Researcher: A tryptophan sits on a strand of this target, near a run of acidic residues. The protein is a pyridoxamine 5'-phosphate oxidase family member from Propionibacteriales, and the binder is a nanobody, numbered sequentially along its chain.

Target: MARYGHLSELDVEECRHLLRGRTVGRVGWTSSSGPQILPVTYTLAGDAIVFRVRPGSRLGELAEATEVSFQVDDLDDETRTGWSVLVTGRSGPWTGAVGEEPQPWAPGERPLVIGIEPDVITGRSVAAD

Starting nanobody: QVQLQESGGGLVQAGGSLRLSCAASGSTDNINNTGWYRQAPGKEREFVATIFSGGLPIYADSVKGRFTISRDNAKNTVYLQMNSLKPEDTAVYYCAVRQQLPGDPGETERYWGQGTQVTVSS

The predicted pose of the binder on its target:
Amino acid sequence: MARYGHLSELDVEECRHLLRGRTVGRVGWTSSSGPQILPVTYTLAGDAIVFRVRPGSRLGELAEATEVSFQVDDLDDETRTGWSVLVTGRSGPWTGAVGEEPQPWAPGERPLVIGIEPDVITGRSVAAD
Amino acid sequence: QVQLQESGGGLVQAGGSLRLSCAASGSTDNINNTGWYRQAPGKEREFVATIFSGGLPIYADSVKGRFTISRDNAKNTVYLQMNSLKPEDTAVYYCAVRQQLPGDPGETERYWGQGTQVTVSS
């Protein structure tokens, strides 16, 4: 019998449900100054991941179509349980409707809206023995 | 601070069922997951099951297929339905929440109930 946790693959419906339950994720991409990973407060518009940025910021680069990764998790390190969802897709400006939005953590106006259109959504959960 | 009250324990014959409840009161916002743990005399406490705020349940292998964790958000209550009980399930069962601290989303704390006894006789 295994003494370590088990990974389970989540189906796409489970992954989408988990994404709806969180408000902060991390977007990763390759910038001219090297790889970047930055947190964003996001919402979902249909399948798209949507977040607001300042146009001159590093995140503002994502208004140009860019291959990106987007990751959300919740890990309970004391019990070694949790889940992680990874989305790969392409960024660009978002002009569609945006539903209810979480409150941003930092002050300042962010008029530029970025959307990520998912190509692949994968997820895993882990349970301790 | 959140406060937890377990209930539903008792004496049951092997093969029987019990349903445990964990009612949360007080500061119940921002609970990341709620779980059940158990401790038999002379043994270390062990993980049984947890349910994350999005509804994803995760089980220890020893209870998978026999136990079901669920949540009623309207009542702030998490349930553990225990079926096909065995004598080795005998333990004090504790619920615990892992809750995000205000103002620091990377920090969580775990709060425990007082426990409820489950005894499975052969």

Modeller: All the structures and outcomes here are computed predictions of the interface, not measurements.

Researcher: What happens with G54T/R110S? Binder Gly54 in CDR2 grazes target His17, and Arg110 in CDR3 forms salt bridges with target Asp76 and Glu78.

Modeller: Predicted affinity falls, and the binding pose is uncertain. Losing the salt bridges is a plausible cause, but the mutations are not separated.

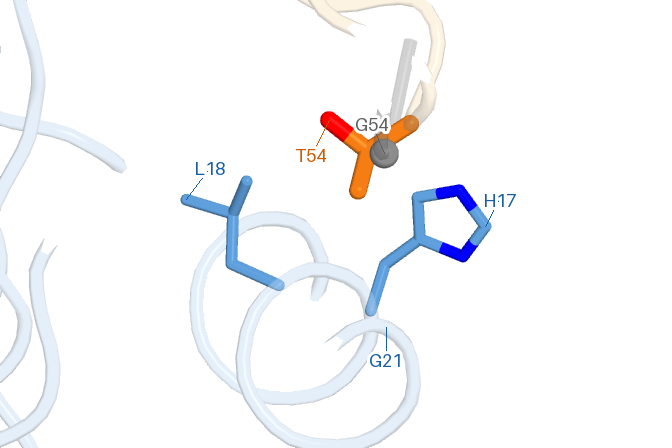
G54T near target His17, Leu18 and Gly21, with the old side chain gray, the new one orange and target residues blue. The close-ups each come from a single predicted structure, whose polar contacts are dashed; the text counts only contacts that most of the models share.

Researcher: And N33D/R110Y? Besides replacing that arginine, it changes CDR1's Asn33, which hydrogen-bonds to target Asp76.

Modeller: It is predicted to bind far worse than the start, with no reliable pose. Adding a negative charge and removing a positive one probably both clash with this acidic patch.

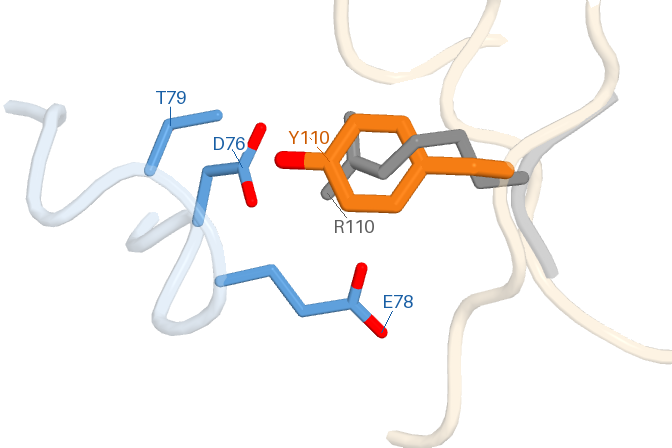
R110Y laid onto the earlier pose, beside target Asp76, Glu78 and Thr79.

Researcher: In F52Q/P105F, binder Phe52 starts against target Asp74, Thr81, Gly82 and Trp83, and binder Pro105 against target Trp105.

Modeller: This variant is a much poorer predicted binder and cannot be placed confidently. Glutamine gives up a flat aromatic face, and removing proline may loosen CDR3. Either could be responsible.

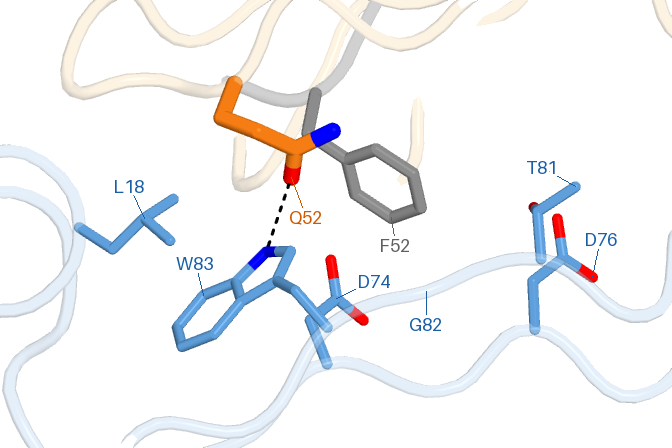
F52Q among target Leu18, Asp74, Asp76, Thr81, Gly82 and Trp83.

Researcher: What about R98W? Arg98 in CDR3 pairs with target Asp74 and Asp76.

Modeller: Predicted affinity falls steeply, and no dependable pose emerges. Tryptophan is bulky and neutral, so it probably leaves both aspartates without their partner.

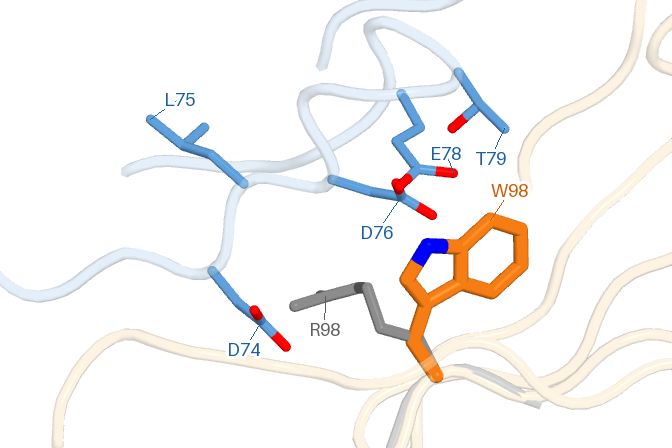
R98W laid onto the earlier pose, beside target Asp74, Leu75, Asp76, Glu78 and Thr79.

Researcher: T50P/I58V changes two CDR2 residues. Both touch target Thr81, and Ile58 also reaches Gly82 and Ala127.

Modeller: The variant is predicted to bind much worse, and its placement is unclear. Proline may distort the binder's backbone, while valine has less reach, but their effects cannot be told apart.

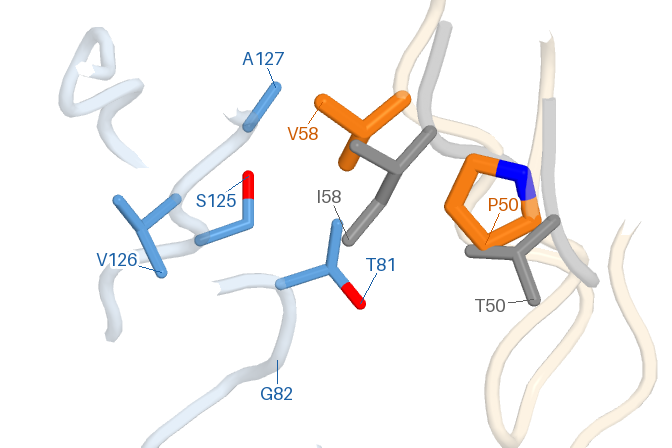
T50P/I58V laid onto the earlier pose, near target Thr81, Gly82, Ser125, Val126 and Ala127.

Researcher: How does N33H fare, replacing the asparagine bonded to target Asp76?

Modeller: It is a far poorer predicted binder, without a trustworthy pose. Histidine can form hydrogen bonds too, so its larger ring may simply not fit.

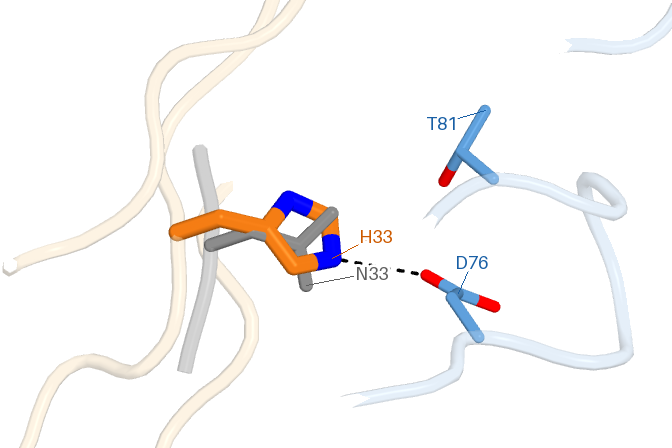
N33H beside target Asp76 and Thr81.

Researcher: F52I puts isoleucine in place of the ring lying against target Trp83 and its neighbours.

Modeller: Predicted affinity falls sharply, and the pose is unresolved. Hydrophobicity alone seems insufficient here, perhaps because a branched side chain cannot cover the surface as a flat ring does.

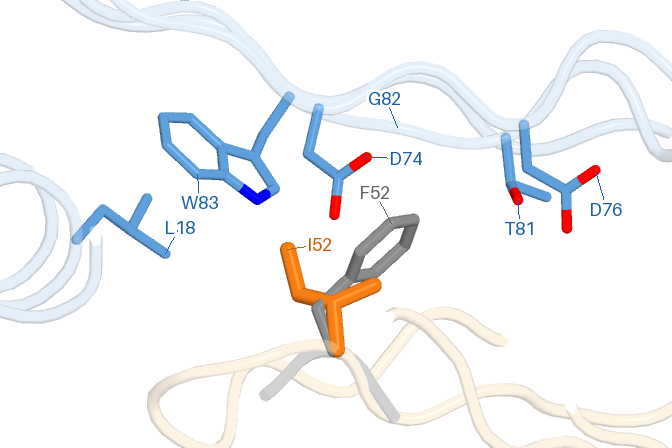
F52I laid onto the earlier pose, among target Leu18, Asp74, Asp76, Thr81, Gly82 and Trp83.

Researcher: And F52Y/P57T? It adds a hydroxyl to that ring and replaces binder Pro57, which has no lasting contact with the target.

Modeller: Predicted affinity is about the same, so the start remains the best design so far. Tyr52 keeps only the contact with target Trp83, and Thr57 makes none. Binder Asn32 gains a hydrogen bond to target Arg22, while Asn33 loses its bond to Asp76, and Thr50 and Ile58 leave Thr81. An aromatic ring against Trp83 may be what counts most at position 52.

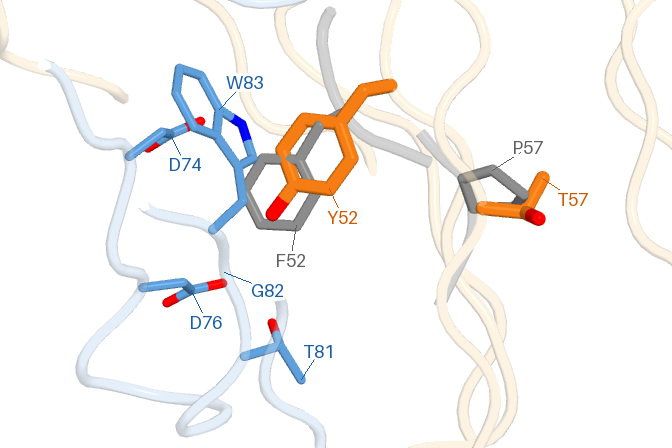
F52Y/P57T with target Asp74, Asp76, Thr81, Gly82 and Trp83.

Researcher: What does Q100R do? Gln100 in CDR3 has no regular partner on the target.

Modeller: Predicted affinity is essentially unchanged, and the mutation is not kept. Arg100 lies near the like charge of target Arg22, and binder Asp61 loses its packing against target His6. The added charge apparently finds no acid to pair with.

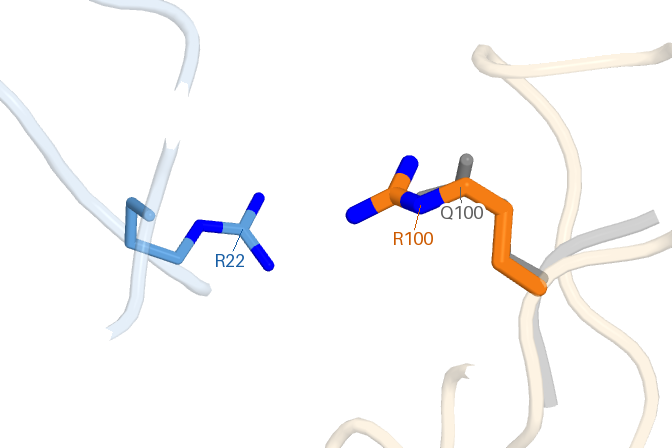
Q100R near target Arg22.

Researcher: T50N changes the threonine resting against target Thr81.

Modeller: It is predicted to bind far worse, with the pose in doubt. The Thr81 contact disappeared in F52Y/P57T at no overall cost, so I suspect asparagine fits poorly or disturbs the binder's local structure.

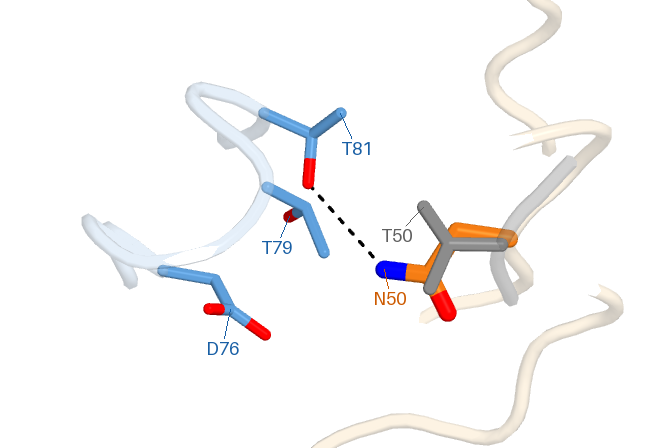
T50N near target Asp76, Thr79 and Thr81.

Researcher: In N32R/S53A, binder Asn32 starts out hydrogen-bonded to target Asp74, while Ser53 makes no consistent contact.

Modeller: Predicted affinity rises, making this the best design so far, and both mutations carry forward. Arg32 forms a salt bridge with Asp74 and lies against target Arg22 despite their like charges. Ala53 stays clear of the target, and binder Asp61 lets go of His6. The salt bridge is a likely contributor, though Ala53 could help by shaping the loop.

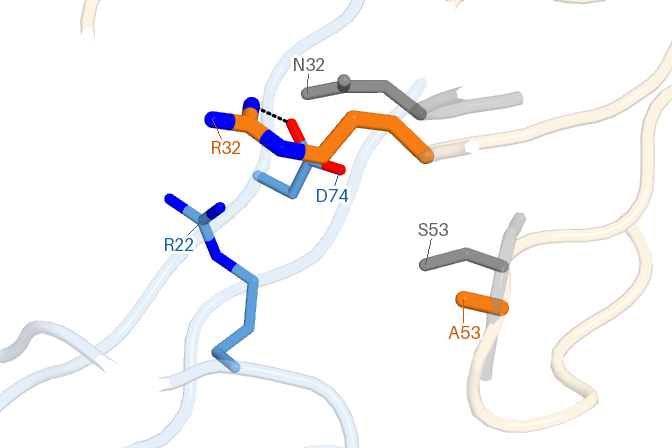
N32R/S53A with target Arg22 and Asp74.

Researcher: On that design, what about R98F, replacing the arginine paired with target Asp74 and Asp76?

Modeller: Predicted affinity falls a long way, and no convincing pose is found. As with tryptophan, a neutral ring seems unable to stand in for a positive charge here.

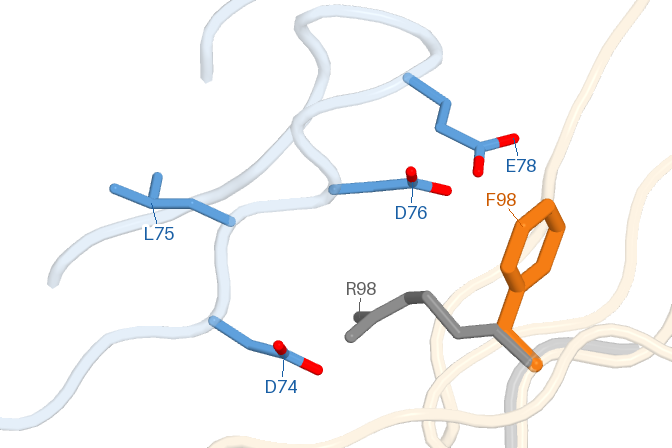
R98F laid onto the earlier pose, beside target Asp74, Leu75, Asp76 and Glu78.

Researcher: R110K swaps arginine for lysine opposite target Asp76 and Glu78.

Modeller: That is a poorer predicted binder than the best design so far. Lysine keeps both salt bridges and the packing against Glu78, so the contacts do not explain it. Arginine's broader, flat tip may hold the two acids with better geometry.

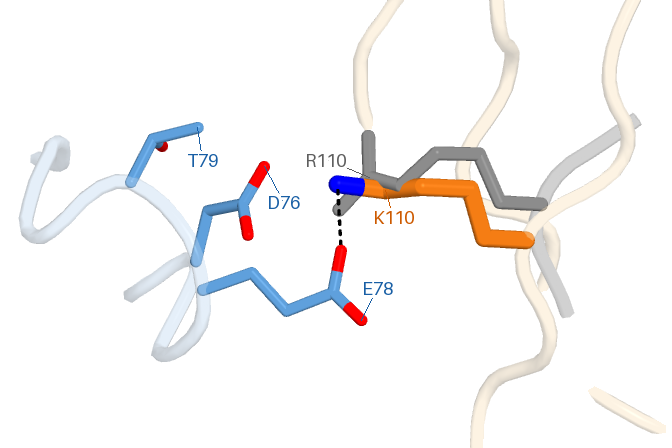
R110K beside target Asp76, Glu78 and Thr79.

Researcher: E109K reverses the charge of a CDR3 residue that makes no persistent target contact.

Modeller: It is predicted to bind better and becomes the best design so far. Lys109 has no direct partner either, so contacts offer no explanation. Longer-range attraction to the acidic target is one possibility.

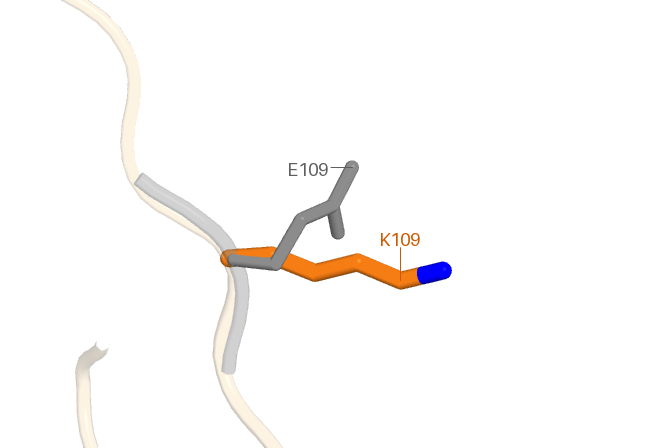
E109K, with no target residue close enough to be drawn.

Researcher: What about L56Y/P105I? Binder Leu56 now nestles against target Leu10, Leu18 and Trp83, and binder Pro105 meets target Trp105.

Modeller: The variant is a much poorer predicted binder. Tyr56 keeps Leu10 and hydrogen-bonds to target Ser125, but loses Leu18 and Trp83. Ile105 still touches Trp105. One polar bond may be poor compensation for that hydrophobic packing, although losing proline's stiffness could also matter.

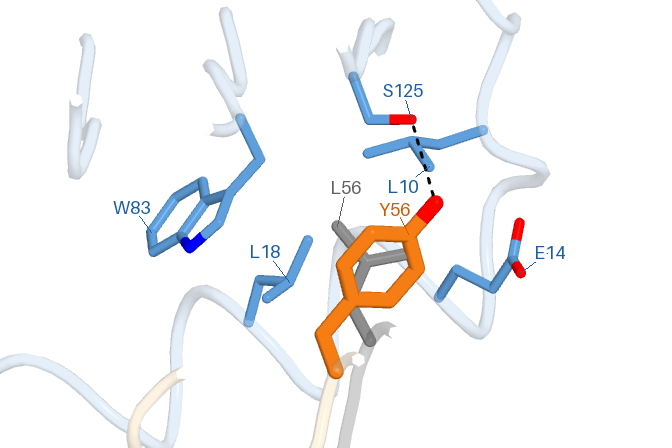
L56Y among target Leu10, Glu14, Leu18, Trp83 and Ser125.

Researcher: R110G removes the side chain that bridges target Asp76 and Glu78.

Modeller: Predicted affinity falls heavily. Gly110 makes no lasting contact with the target. Since lysine costs less, the positive charge probably supplies much of this position's value, though glycine may also slacken the loop.

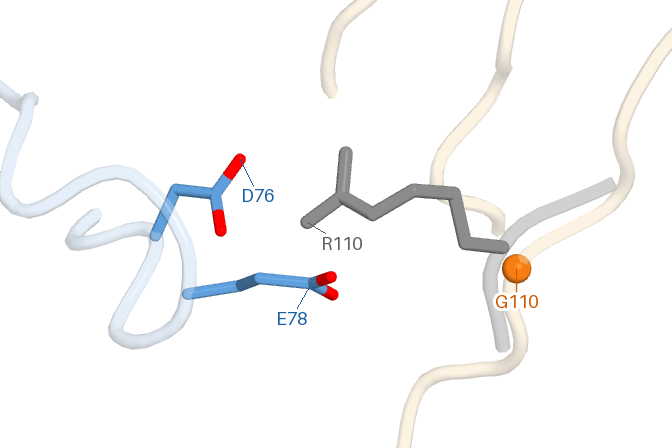
R110G near target Asp76 and Glu78.

Researcher: And F52Y/G54E? Binder Phe52 still touches target Asp74, Thr81, Gly82 and Trp83, while Gly54 only brushes His17 and Leu18.

Modeller: This is a better predicted binder, and both mutations are kept. Glu54 lies along the target helix at His17, Leu18 and Gly21 and forms a salt bridge with Arg22. Tyr52 retains Asp74 and Trp83, and binder Ile58 gains target Ser125. Binder Asn33, Phe47 and Thr50 lose contacts with target Asp76, Thr79 and Thr81, respectively. Glutamate looks the likelier contributor, since the earlier tyrosine variant made little difference, but neither mutation appears alone.

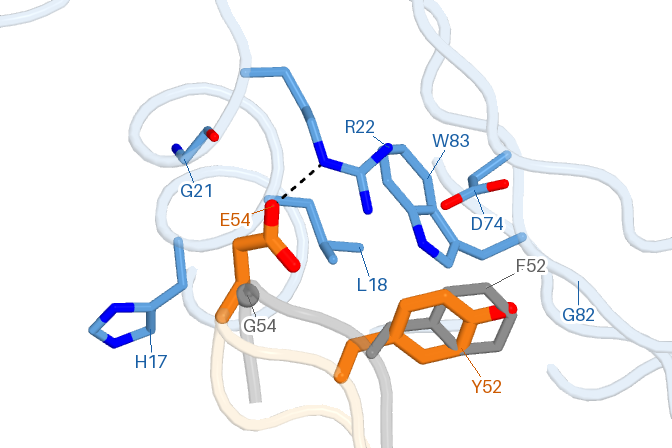
F52Y/G54E with target His17, Leu18, Gly21, Arg22, Asp74, Gly82 and Trp83.

Researcher: Which design is best overall?

Modeller: That one, carrying N32R/F52Y/S53A/G54E/E109K. It is predicted to bind far better than the start, with a confident interface. Its Arg32 remains near target Arg22 but no longer shows the salt bridge to Asp74, so that bond is a doubtful explanation for the overall gain.

Final nanobody: QVQLQESGGGLVQAGGSLRLSCAASGSTDNIRNTGWYRQAPGKEREFVATIYAEGLPIYADSVKGRFTISRDNAKNTVYLQMNSLKPEDTAVYYCAVRQQLPGDPGETKRYWGQGTQVTVSS

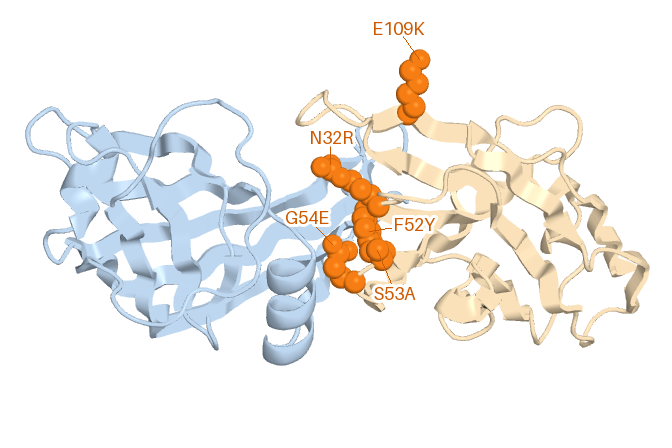
The final complex, with the target pale blue, the binder pale orange and side chains that differ from the start as orange spheres.

Researcher: What does this target want from a binder?

Modeller: The predictions favor arginines at binder positions 98 and 110, facing target Asp74, Asp76 and Glu78. They favor an aromatic ring at 52 against target Trp83, and apparently leucine at 56 against target Leu10, Leu18 and Trp83. Glutamate at 54 appears to suit the target's helix and Arg22. Lysine at 109 is favored over glutamate, and Arg32 with Ala53 is favored as a pair.

Binder Tyr37, Phe47, Ile58, Asp61 and Pro105 complete the modelled interface, though no variant isolates their contributions. The predictions argue against neutral residues at 98 or 110, even lysine at 110, non-aromatic residues at 52, histidine at 33 and asparagine at 50.